# Fitting a nanobody to the heme-degrading monooxygenase HmoA

The surface this nanobody covers on the heme-degrading monooxygenase HmoA spans β-strands, their flanking helices and a loop rich in lysine and proline. It mixes hydrophobic side chains with charged ones, many of them basic.

Target sequence: MFVQLRKMTVKEGFADKVIERFSAEGIIEKQEGLIDVTVLEKNVRRGDEEVVVMIRWESEDHWKQWEKSDAHIAGHKANKGKPKPDYLISTEVSMYHVRAVKQGTYNQ

Starting nanobody: EVQLLESGGGLVQPGGSLRLSCAASGFTLSDAFSSWVRQAPGKGPEWVSGILNIGGDAYYADSVKGRFTISRDNSKNTLYLQMNSLRAEDTAVYYCAKAFNDDFDGDFDYRGQGTLVTVSS

Co-folded model of the target and the binder:
């Protein structure tokens, strides 16, 4: 199992714009080997806000096949160089190999 | 901070050639899908060419296939667009762009100020 984390830091009051964007129906969730996309909002009271998008793949090879796919490239072709919005402070992307998963067993 | 600086534009006659450059900083070009986008006067933006981070495969709009060549020099962190057989319809401001959301339908790119290419007799 292979995981991408996208951490986005935004100005106060703008997390919902990012959440809405990544929660919308897209192409990536239809790809072979995509397990799920989870959108997380950091629990904070005030100041800069943070959204993490977690993308789970069955394998690194499934992620590589997506990156090379016509569907992914078509997305880049459709992107027309729209400038970064002012509310977006930073983005950090990290890739992980899953080494262990522990299942909840309370109701099993 | 991601920054992109385009250069190499100018005035050229039809059938001529230009080479555009894009100096990148704040990221490594080989880690991201990078593109050239152009905007003609009074028109919307048009994607021209892109280069894939994994393996470096090149992609082109139908309007420029066989005339334009995208490349990158990883040692200089610089993206290039070789434009040959230029036509009046190629007149535009050319931007290099880095996908903001590389694995999603991107709404936003980092891009520079652009470089003007004018194709005229």
């Amino acid at each position: 199992m292979f995981v991408q984390l996208r951490k986005m830091t935004v100005k106060e009051g703008f997390a919902d714009k990012v959440i809405e964007r990544f929660s919308a129906e897209g192409i990536i969730e239809k790809q072979e080997g995509l397990i799920d996309v989870t959108v997380l909002e950091k629990n904070v009271r005030r100041g800069d806000e943070e959204v993490v998008v977690m993308i789970r793949w069955e394998s690194e090879d499934h992620w590589k096949q997506w990156e090379k796919s016509d569907a992914h490239i078509a997305g880049h072709k459709a992107n027309k160089g729209k400038p970064k919005p002012d509310y977006l402070i930073s983005t950090e992307v990290s890739m992980y190999h899953v080494r262990a998963v522990k299942q909840g067993t309370y109701n099993q | 901070e991601v920054q992109l600086l385009e250069s190499g534009g100018g005035l050229v006659q039809p059938g001529g050639s230009l080479r555009l450059s894009c100096a990148a900083s704040g990221f490594t070009l080989s880690d991201a899908f990078s593109s050239w986008v152009r905007q003609a006067p009074g028109k919307g933006p048009e994607w021209v060419s892109g280069i894939l981070n994994i393996g470096g495969d090149a992609y082109y709009a139908d309007s420029v296939k066989g005339r334009f060549t995208i490349s990158r020099d990883n040692s200089k962190n610089t993206l290039y667009l070789q434009m040959n057989s230029l036509r009046a319809e190629d007149t535009a401001v050319y931007y290099c762009a880095k996908a903001f959301n590389d694995d999603f339908d991107g709404d936003f790119d980092y891009r520079g100020q652009g470089t003007l290419v004018t194709v005229s007799s």

Nothing here is measured; every structure and outcome is predicted. Numbering runs sequentially along each chain, without an antibody scheme. Changes always belong to the binder, and the residues they contact belong to the target. The baseline is the best design so far.

## 1. p.Asn53Ala, p.Ile54Ser and p.Asp103Phe

In CDR2, Asn53 grazes target Glu67, and Ile54 rests against Trp63 and Glu67. In CDR3, Asp103 hydrogen-bonds to Gln4, Trp63 and Trp66 and pairs with Arg6, but sits near the like charge of Glu67. With these changes, predicted binding appears enhanced, and this design becomes the baseline.

The pose shifts. Phe103 settles among target Phe22, Ile28, Val37 and Ile55, binder Asp102 takes over the Arg6 salt bridge, and Ala53 and Ser54 make backbone hydrogen bonds to Glu67. Burying a ring in this hydrophobic pocket plausibly helps, though no change is tested alone.

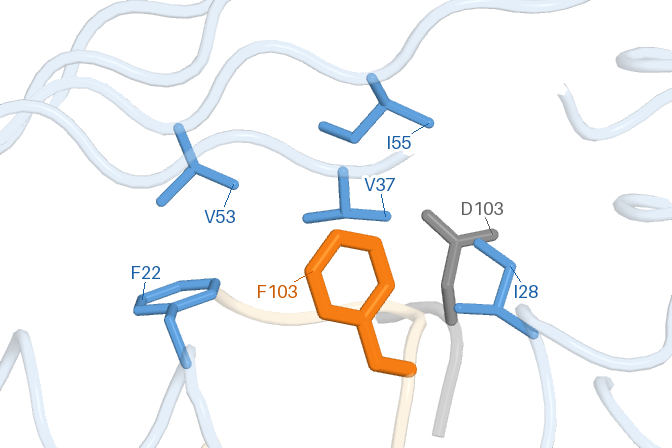
Here p.Asp103Phe is shown by target Phe22, Ile28, Val37 and Ile55 (blue), with the old side chain (gray) overlaid on the pose of the new (orange). Throughout, dashed lines are the polar contacts of just the one model drawn; the text goes by what most predictions agree on, which may be fewer bonds.

## 2. p.Phe100Asp, p.Asn101Gly and p.Asp102Phe

Phe100 contacts target Thr91, Asn101 contacts Phe22, and Asp102 pairs with Arg6. For this binder, modelled association is disfavored relative to the baseline.

Asp100 now pairs with Arg6 and hydrogen-bonds to Thr91, but Gly101 and Phe102 make only glancing contacts. Swapping ring and acid seems to keep the salt bridge at the expense of packing.

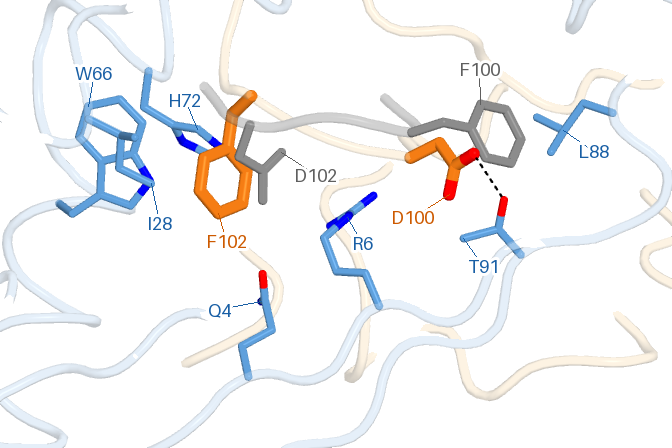
The changes p.Asp102Phe and p.Phe100Asp, with target Arg6, Trp66 and Thr91.

## 3. p.Asp102Gln, p.Asp105Tyr and p.Tyr110Val

Asp102 pairs with target Arg6, Asp105 brushes Asn79, and Tyr110 lies along Lys82, Lys84, Pro85 and Leu88. Predicted affinity declines from the baseline.

Gln102 makes a backbone hydrogen bond to His72, Tyr105 hardly reaches Ile27, and Val110 retains only Lys84. The lost charge pair and reduced loop coverage could both contribute.

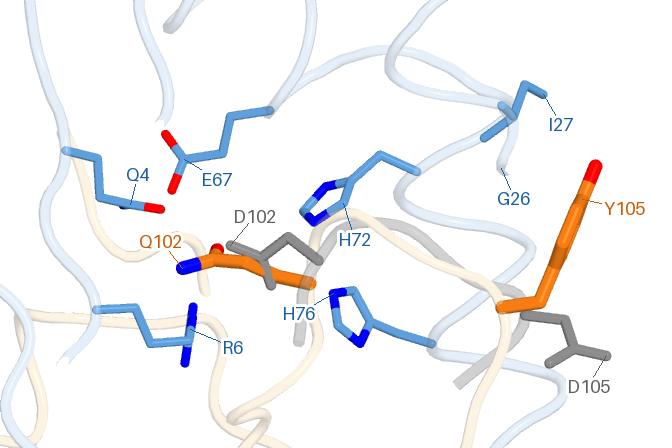
The changes p.Asp102Gln and p.Asp105Tyr, with target Arg6, Ile27 and His72.

## 4. p.Phe100Asp, p.Asp102Leu and p.Phe104Tyr

Phe100 meets target Thr91, Asp102 pairs with Arg6, and Phe104 skims Gly75. The prediction for these changes is probable impairment.

Asp100 bridges to Arg6, Leu102 leans on that arginine, and Tyr104 reaches Gly26. These gains apparently cannot offset losing the ring at 100 and binder Asp109's backbone bond to Lys82.

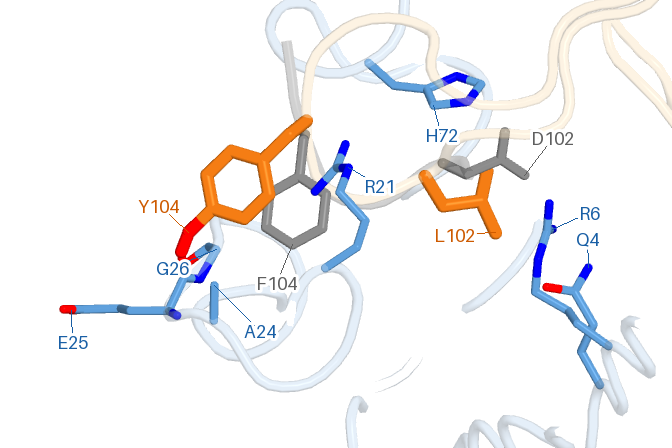
The changes p.Phe104Tyr and p.Asp102Leu, with target Arg6 and Gly26.

## 5. p.Ala32Val, p.Asp57Gly and p.Gly106Thr

Ala32, Asp57 and Gly106 lightly touch target Arg6, Lys68 and Asn79, respectively. Relative to the baseline, computed binding deteriorates sharply.

Val32 and Gly57 find no stable partner, and Thr106 only grazes the surface. The pose shifts, separating binder Phe33 from His72 and binder Phe108 from Arg21. The added β-branched side chains may fit poorly, but the contacts do not identify a cause.

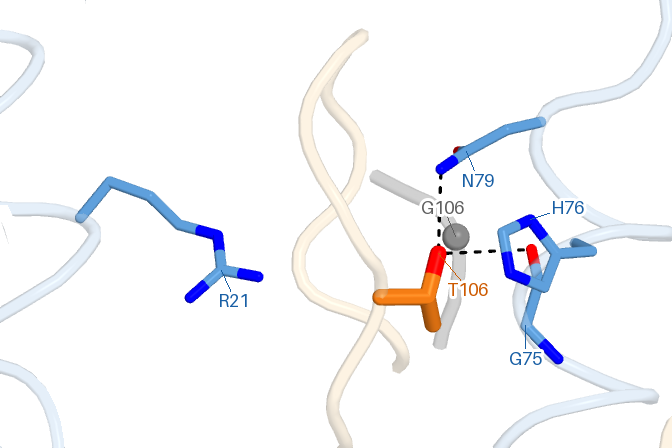
The change p.Gly106Thr, with target Arg21, His76 and Asn79.

## 6. p.Asp31Leu, p.Phe103Tyr and p.Asp105Arg

Asp31 contacts target Val93, Phe103 occupies the hydrophobic pocket, and Asp105 brushes Asn79. With these changes, predicted binding appears diminished.

Leu31 adds Met95, but Tyr103 keeps only Ile28, Arg105 has no lasting partner, and binder Asp107 loses its salt bridge to Arg21. The pocket probably disfavors a hydroxyl, which is costly to bury.

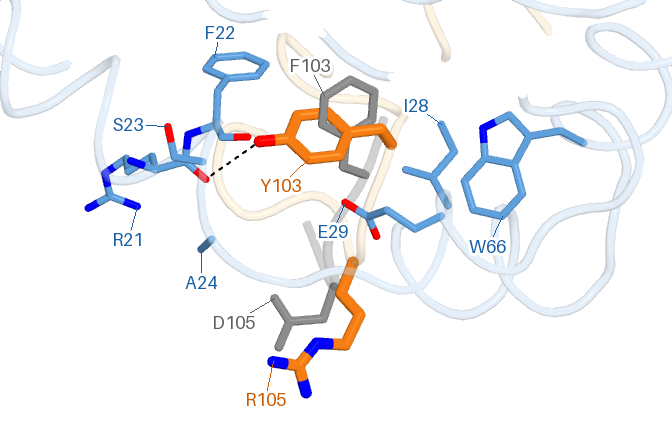
The changes p.Phe103Tyr and p.Asp105Arg, with target Arg21, Phe22 and Ile28.

## 7. p.Asp31Ile, p.Gly106Thr and p.Asp109His

Asp31 contacts target Val93 and Gly106 grazes Asn79, while Asp109 hydrogen-bonds to His76, Asn79 and, backbone to backbone, Lys82. For this binder, modelled association is strongly disfavored.

No reliable pose emerges, so new contacts cannot be read. Losing Asp109's polar network is one suspect; Thr106, shared with design 5, is another.

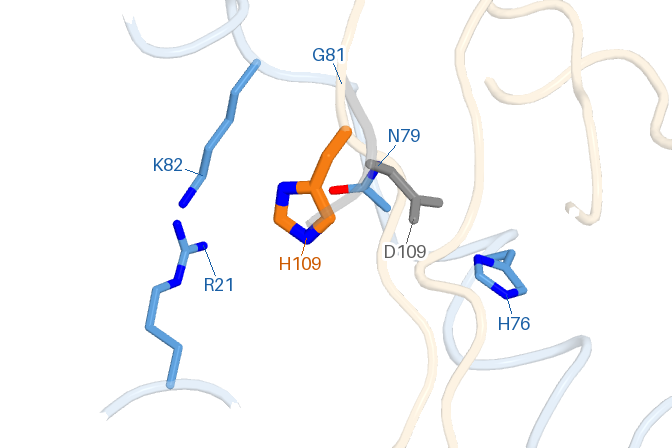
The change p.Asp109His, laid onto the baseline pose by target His76, Asn79 and Lys82.

## 8. p.Phe100Asp, p.Asn101Pro and p.Asp102Leu

The old residues meet target Thr91, Phe22 and Arg6, respectively. Predicted affinity falls below the baseline.

Asp100 pairs with Arg6, but Pro101 and Leu102 scarcely engage, and binder Phe103 loses target Val37. Again, relocating the acid seems to leave the loop less well packed.

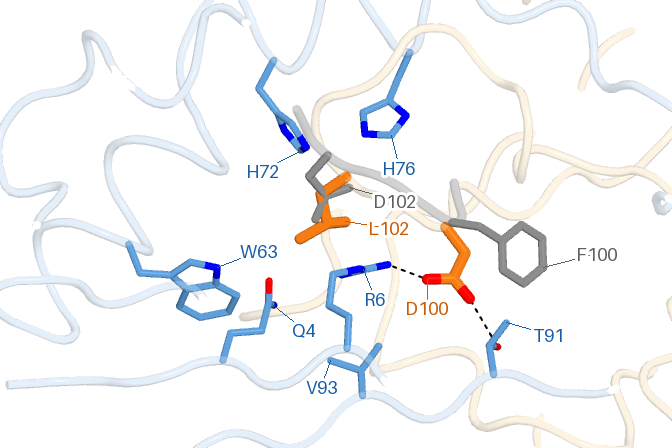
The changes p.Asp102Leu and p.Phe100Asp, with target Gln4, Arg6 and Thr91.

## 9. p.Leu52Ile, p.Ala53Gly and p.Phe100Asp

Leu52 and Ala53 both contact target Glu67, and Phe100 meets Thr91. The computed effect is probable impairment.

Both CDR2 positions keep Glu67, Ile52 adds Lys68, and Asp100 bonds to Arg6, Arg21 and Thr91. However, binder Phe33, Phe103 and Tyr110 each lose some packing. With Asp102 retained this time, suspicion of Asp100 grows.

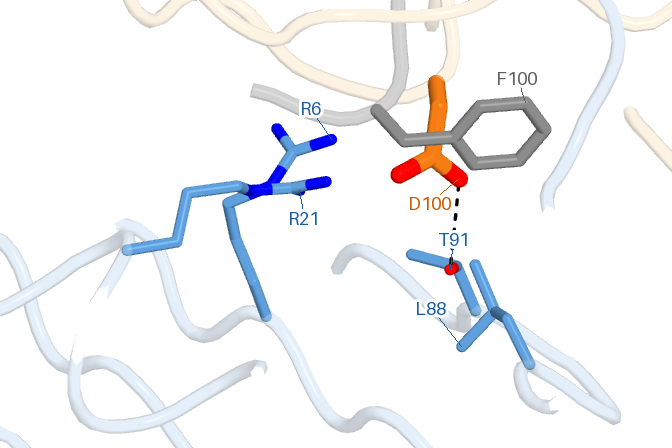
The change p.Phe100Asp, with target Arg6, Arg21, Leu88 and Thr91.

## 10. p.Leu52Tyr, p.Asp57Ile and p.Asp102Asn

Leu52 rests against target Glu67, Asp57 grazes Lys68, and Asp102 pairs with Arg6. Relative to the baseline, predicted binding deteriorates severely.

The binder cannot be placed with confidence. Crowding at 52, or removing acids near basic target residues, might explain it.

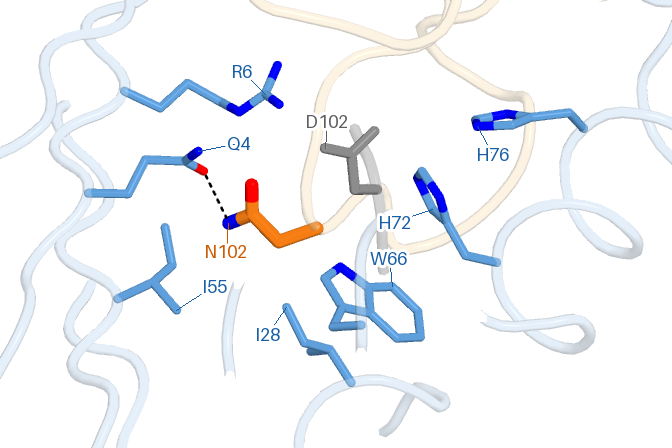
The change p.Asp102Asn, with target Gln4, Arg6 and Trp66.

## 11. p.Tyr59Phe, p.Phe104Gly and p.Gly106Gln

Tyr59 lies against target Ile73, while Phe104 and Gly106 only skim Gly75 and Asn79. With these changes, predicted binding appears enhanced, and all three join the baseline.

Phe59 keeps Ile73, and Gly104 makes only light contacts. Gln106 hydrogen-bonds to the backbone of Arg21 and Ala24 and rests on Gly26. Glutamine's reach, which threonine lacks, may anchor the loop, perhaps aided by glycine's flexibility at 104.

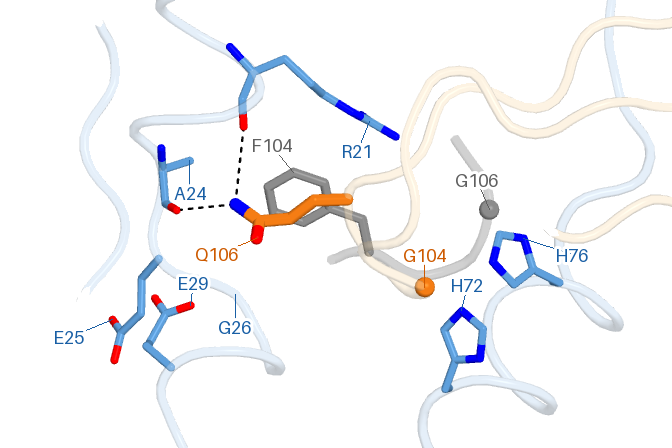
The changes p.Phe104Gly and p.Gly106Gln, with target Arg21, Ala24, Gly26 and His76.

## 12. p.Gly55Glu, p.Phe100Asp and p.Phe103Met

Gly55 has no stable partner, Phe100 contacts target Leu88 and Thr91, and Phe103 fills the pocket, now including target Val53. For this binder, modelled association is disfavored relative to the new baseline.

Glu55 pairs with Lys64 and Lys68, Asp100 hydrogen-bonds to Arg6 and Thr91, and Met103 stays in the pocket but misses Val53. The binder's N-terminus also lets go. Losing both rings likely outweighs the new salt bridges.

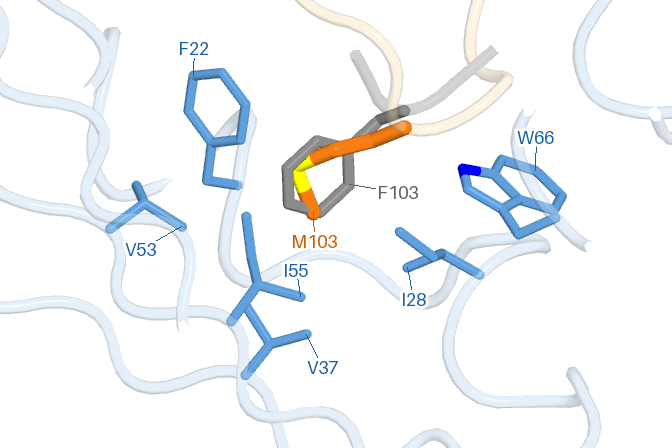
The change p.Phe103Met, with target Phe22, Ile28, Val53 and Ile55.

## 13. p.Leu52Lys, p.Asp107Gln and p.Asp109Tyr

Leu52 touches target Glu67 and Lys68; Asp107 engages Arg21, His76 and Asn79; and Asp109 holds His76, Asn79 and Lys82. Predicted affinity drops far below the baseline.

There is no trustworthy pose to inspect. Adding a lysine and removing two acids plausibly suits this basic surface poorly.

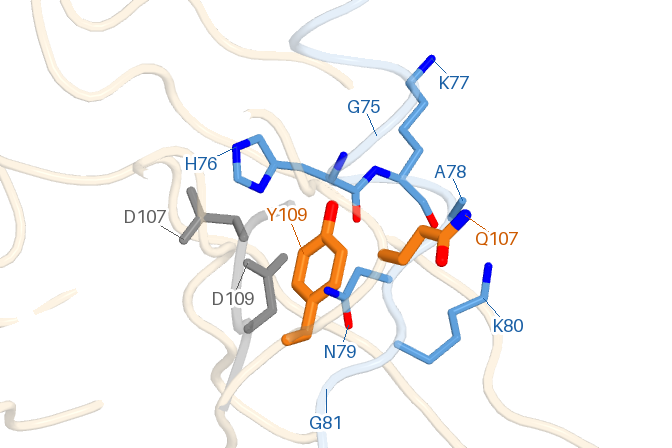
The changes p.Asp109Tyr and p.Asp107Gln, laid onto the baseline pose by target His76 and Asn79.

## 14. p.Leu52Asp, p.Phe100Tyr and p.Tyr110Trp

Leu52 touches target Glu67 and Lys68, Phe100 meets Leu88 and Thr91, and Tyr110 lines Lys82, Lys84 and Pro85. The prediction is probable impairment, and a large one.

The binding mode is unresolved. Asp52 might repel Glu67, or the enlarged aromatics might not fit.

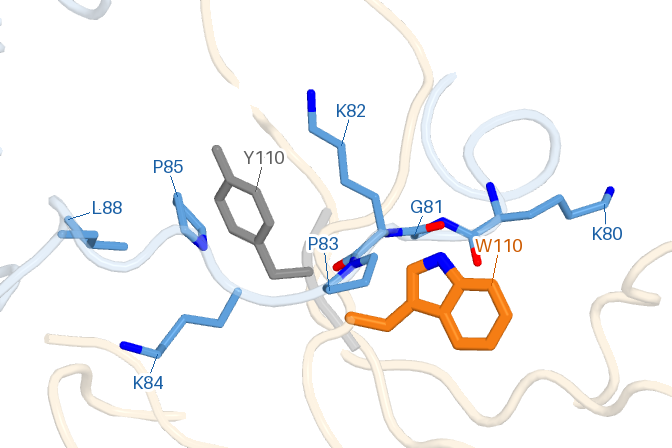
The change p.Tyr110Trp, laid onto the baseline pose by target Lys82, Lys84 and Pro85.

## 15. p.Gly26His, p.Ala32Gly and p.Asp109Thr

Binder Gly26 shares a backbone hydrogen bond with target Thr91, Ala32 grazes Arg6, and Asp109 holds His76, Asn79 and Lys82. Relative to the baseline, computed binding deteriorates.

In a shifted pose, His26 and Gly32 lack stable contacts and the binder's N-terminus detaches. Thr109 bonds to Asn79 and the Lys84 backbone but gives up His76. The lost hydrogen bonds may account for the decline.

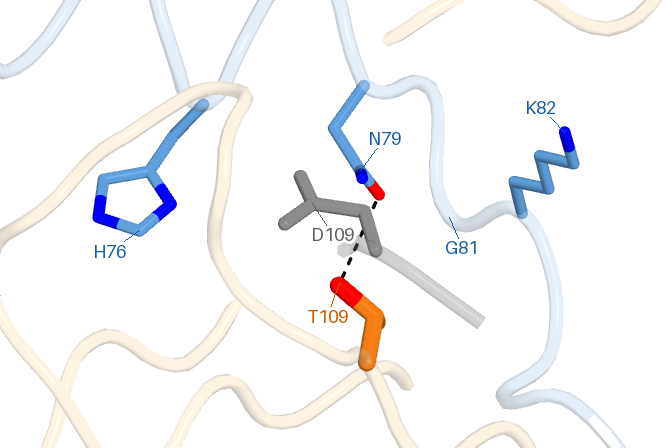
The change p.Asp109Thr, with target His76, Asn79 and Gly81.

## 16. p.Leu52Thr, p.Gly55Glu and p.Asn101Gly

Leu52 touches target Glu67 and Lys68, Gly55 is unengaged, and Asn101 contacts Arg6, Met8 and Phe22. With these changes, predicted binding appears enhanced, and this design becomes the baseline.

Thr52 keeps Glu67, Glu55 pairs with Lys64 and Lys68, and Gly101 makes a backbone hydrogen bond to Arg6. Binder Ser54 and Phe59 gain packing against those lysines, although the N-terminus lets go. Glu55 and Gly101 each appeared earlier in a losing design with Asp100, so any benefit may depend on keeping the CDR3 anchors intact.

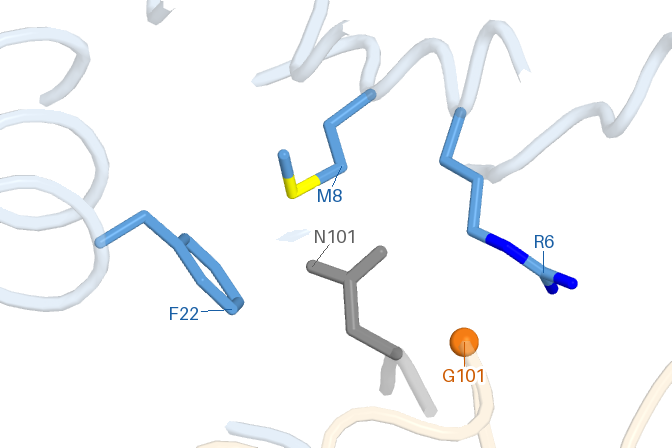
The change p.Asn101Gly, with target Arg6, Met8 and Phe22.

## 17. p.Phe33Asn, p.Asp105Tyr and p.Asp109Gln

Phe33 covers target His72, Ile73 and His76, Asp105 contacts Ile27, and Asp109 meets Gly81 and the Lys84 backbone. For this binder, modelled association is strongly disfavored.

No dependable complex is predicted. Stripping a ring from the helix face and removing two acids are both plausible causes.

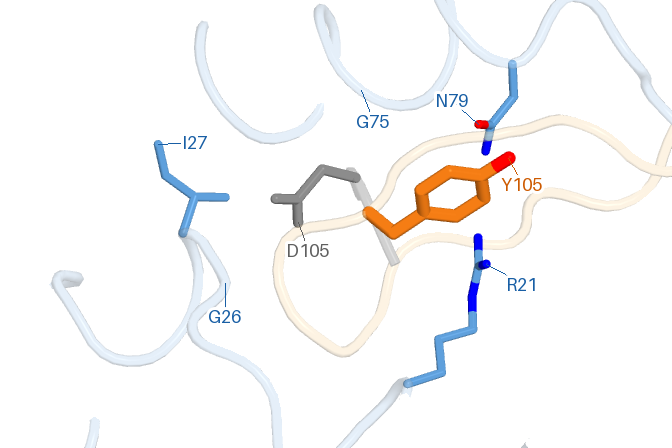
The change p.Asp105Tyr, laid onto the baseline pose by target Arg21, Gly26 and Ile27.

## What HmoA wants from a binder

Design 16 is the best overall, with a confidently modelled interface and predicted binding far better than the start. It carries all the changes of designs 1, 11 and 16.

Final nanobody: EVQLLESGGGLVQPGGSLRLSCAASGFTLSDAFSSWVRQAPGKGPEWVSGITASEGDAFYADSVKGRFTISRDNSKNTLYLQMNSLRAEDTAVYYCAKAFGDFGDQDFDYRGQGTLVTVSS

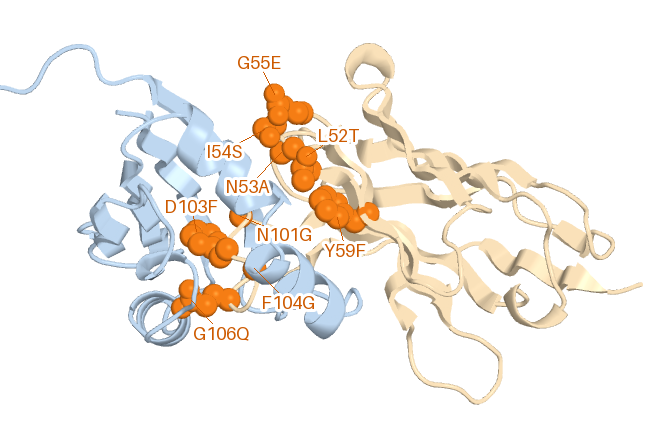
The final complex, with the target pale blue, the binder pale orange and changed side chains as orange spheres.

The predictions favor phenylalanine at binder position 103, against target Phe22, Val53 and Ile55, and at 100, against Arg6, Met8, Phe22 and Thr91. Binder Phe33 covers the helix around His72, while Phe108 and Tyr110 line the loop around Lys84.

Around these rings, they favor glutamine at binder position 106 to reach exposed target backbone, glutamate at 55 facing Lys64 and Lys68, and small residues at 52 to 54, with glycine accommodated at 101 and 104. They also favor keeping binder Asp102 and Asp109: their partners vary with the pose, but every design replacing either fares worse.

They disfavor designs with aspartate or tyrosine at 100, tyrosine or methionine at 103, threonine at 106, or replacements of the acids at 105 and 107. Because changes always come in groups, each preference is an inference, but new salt bridges repeatedly fail to rescue designs that give up aromatic packing.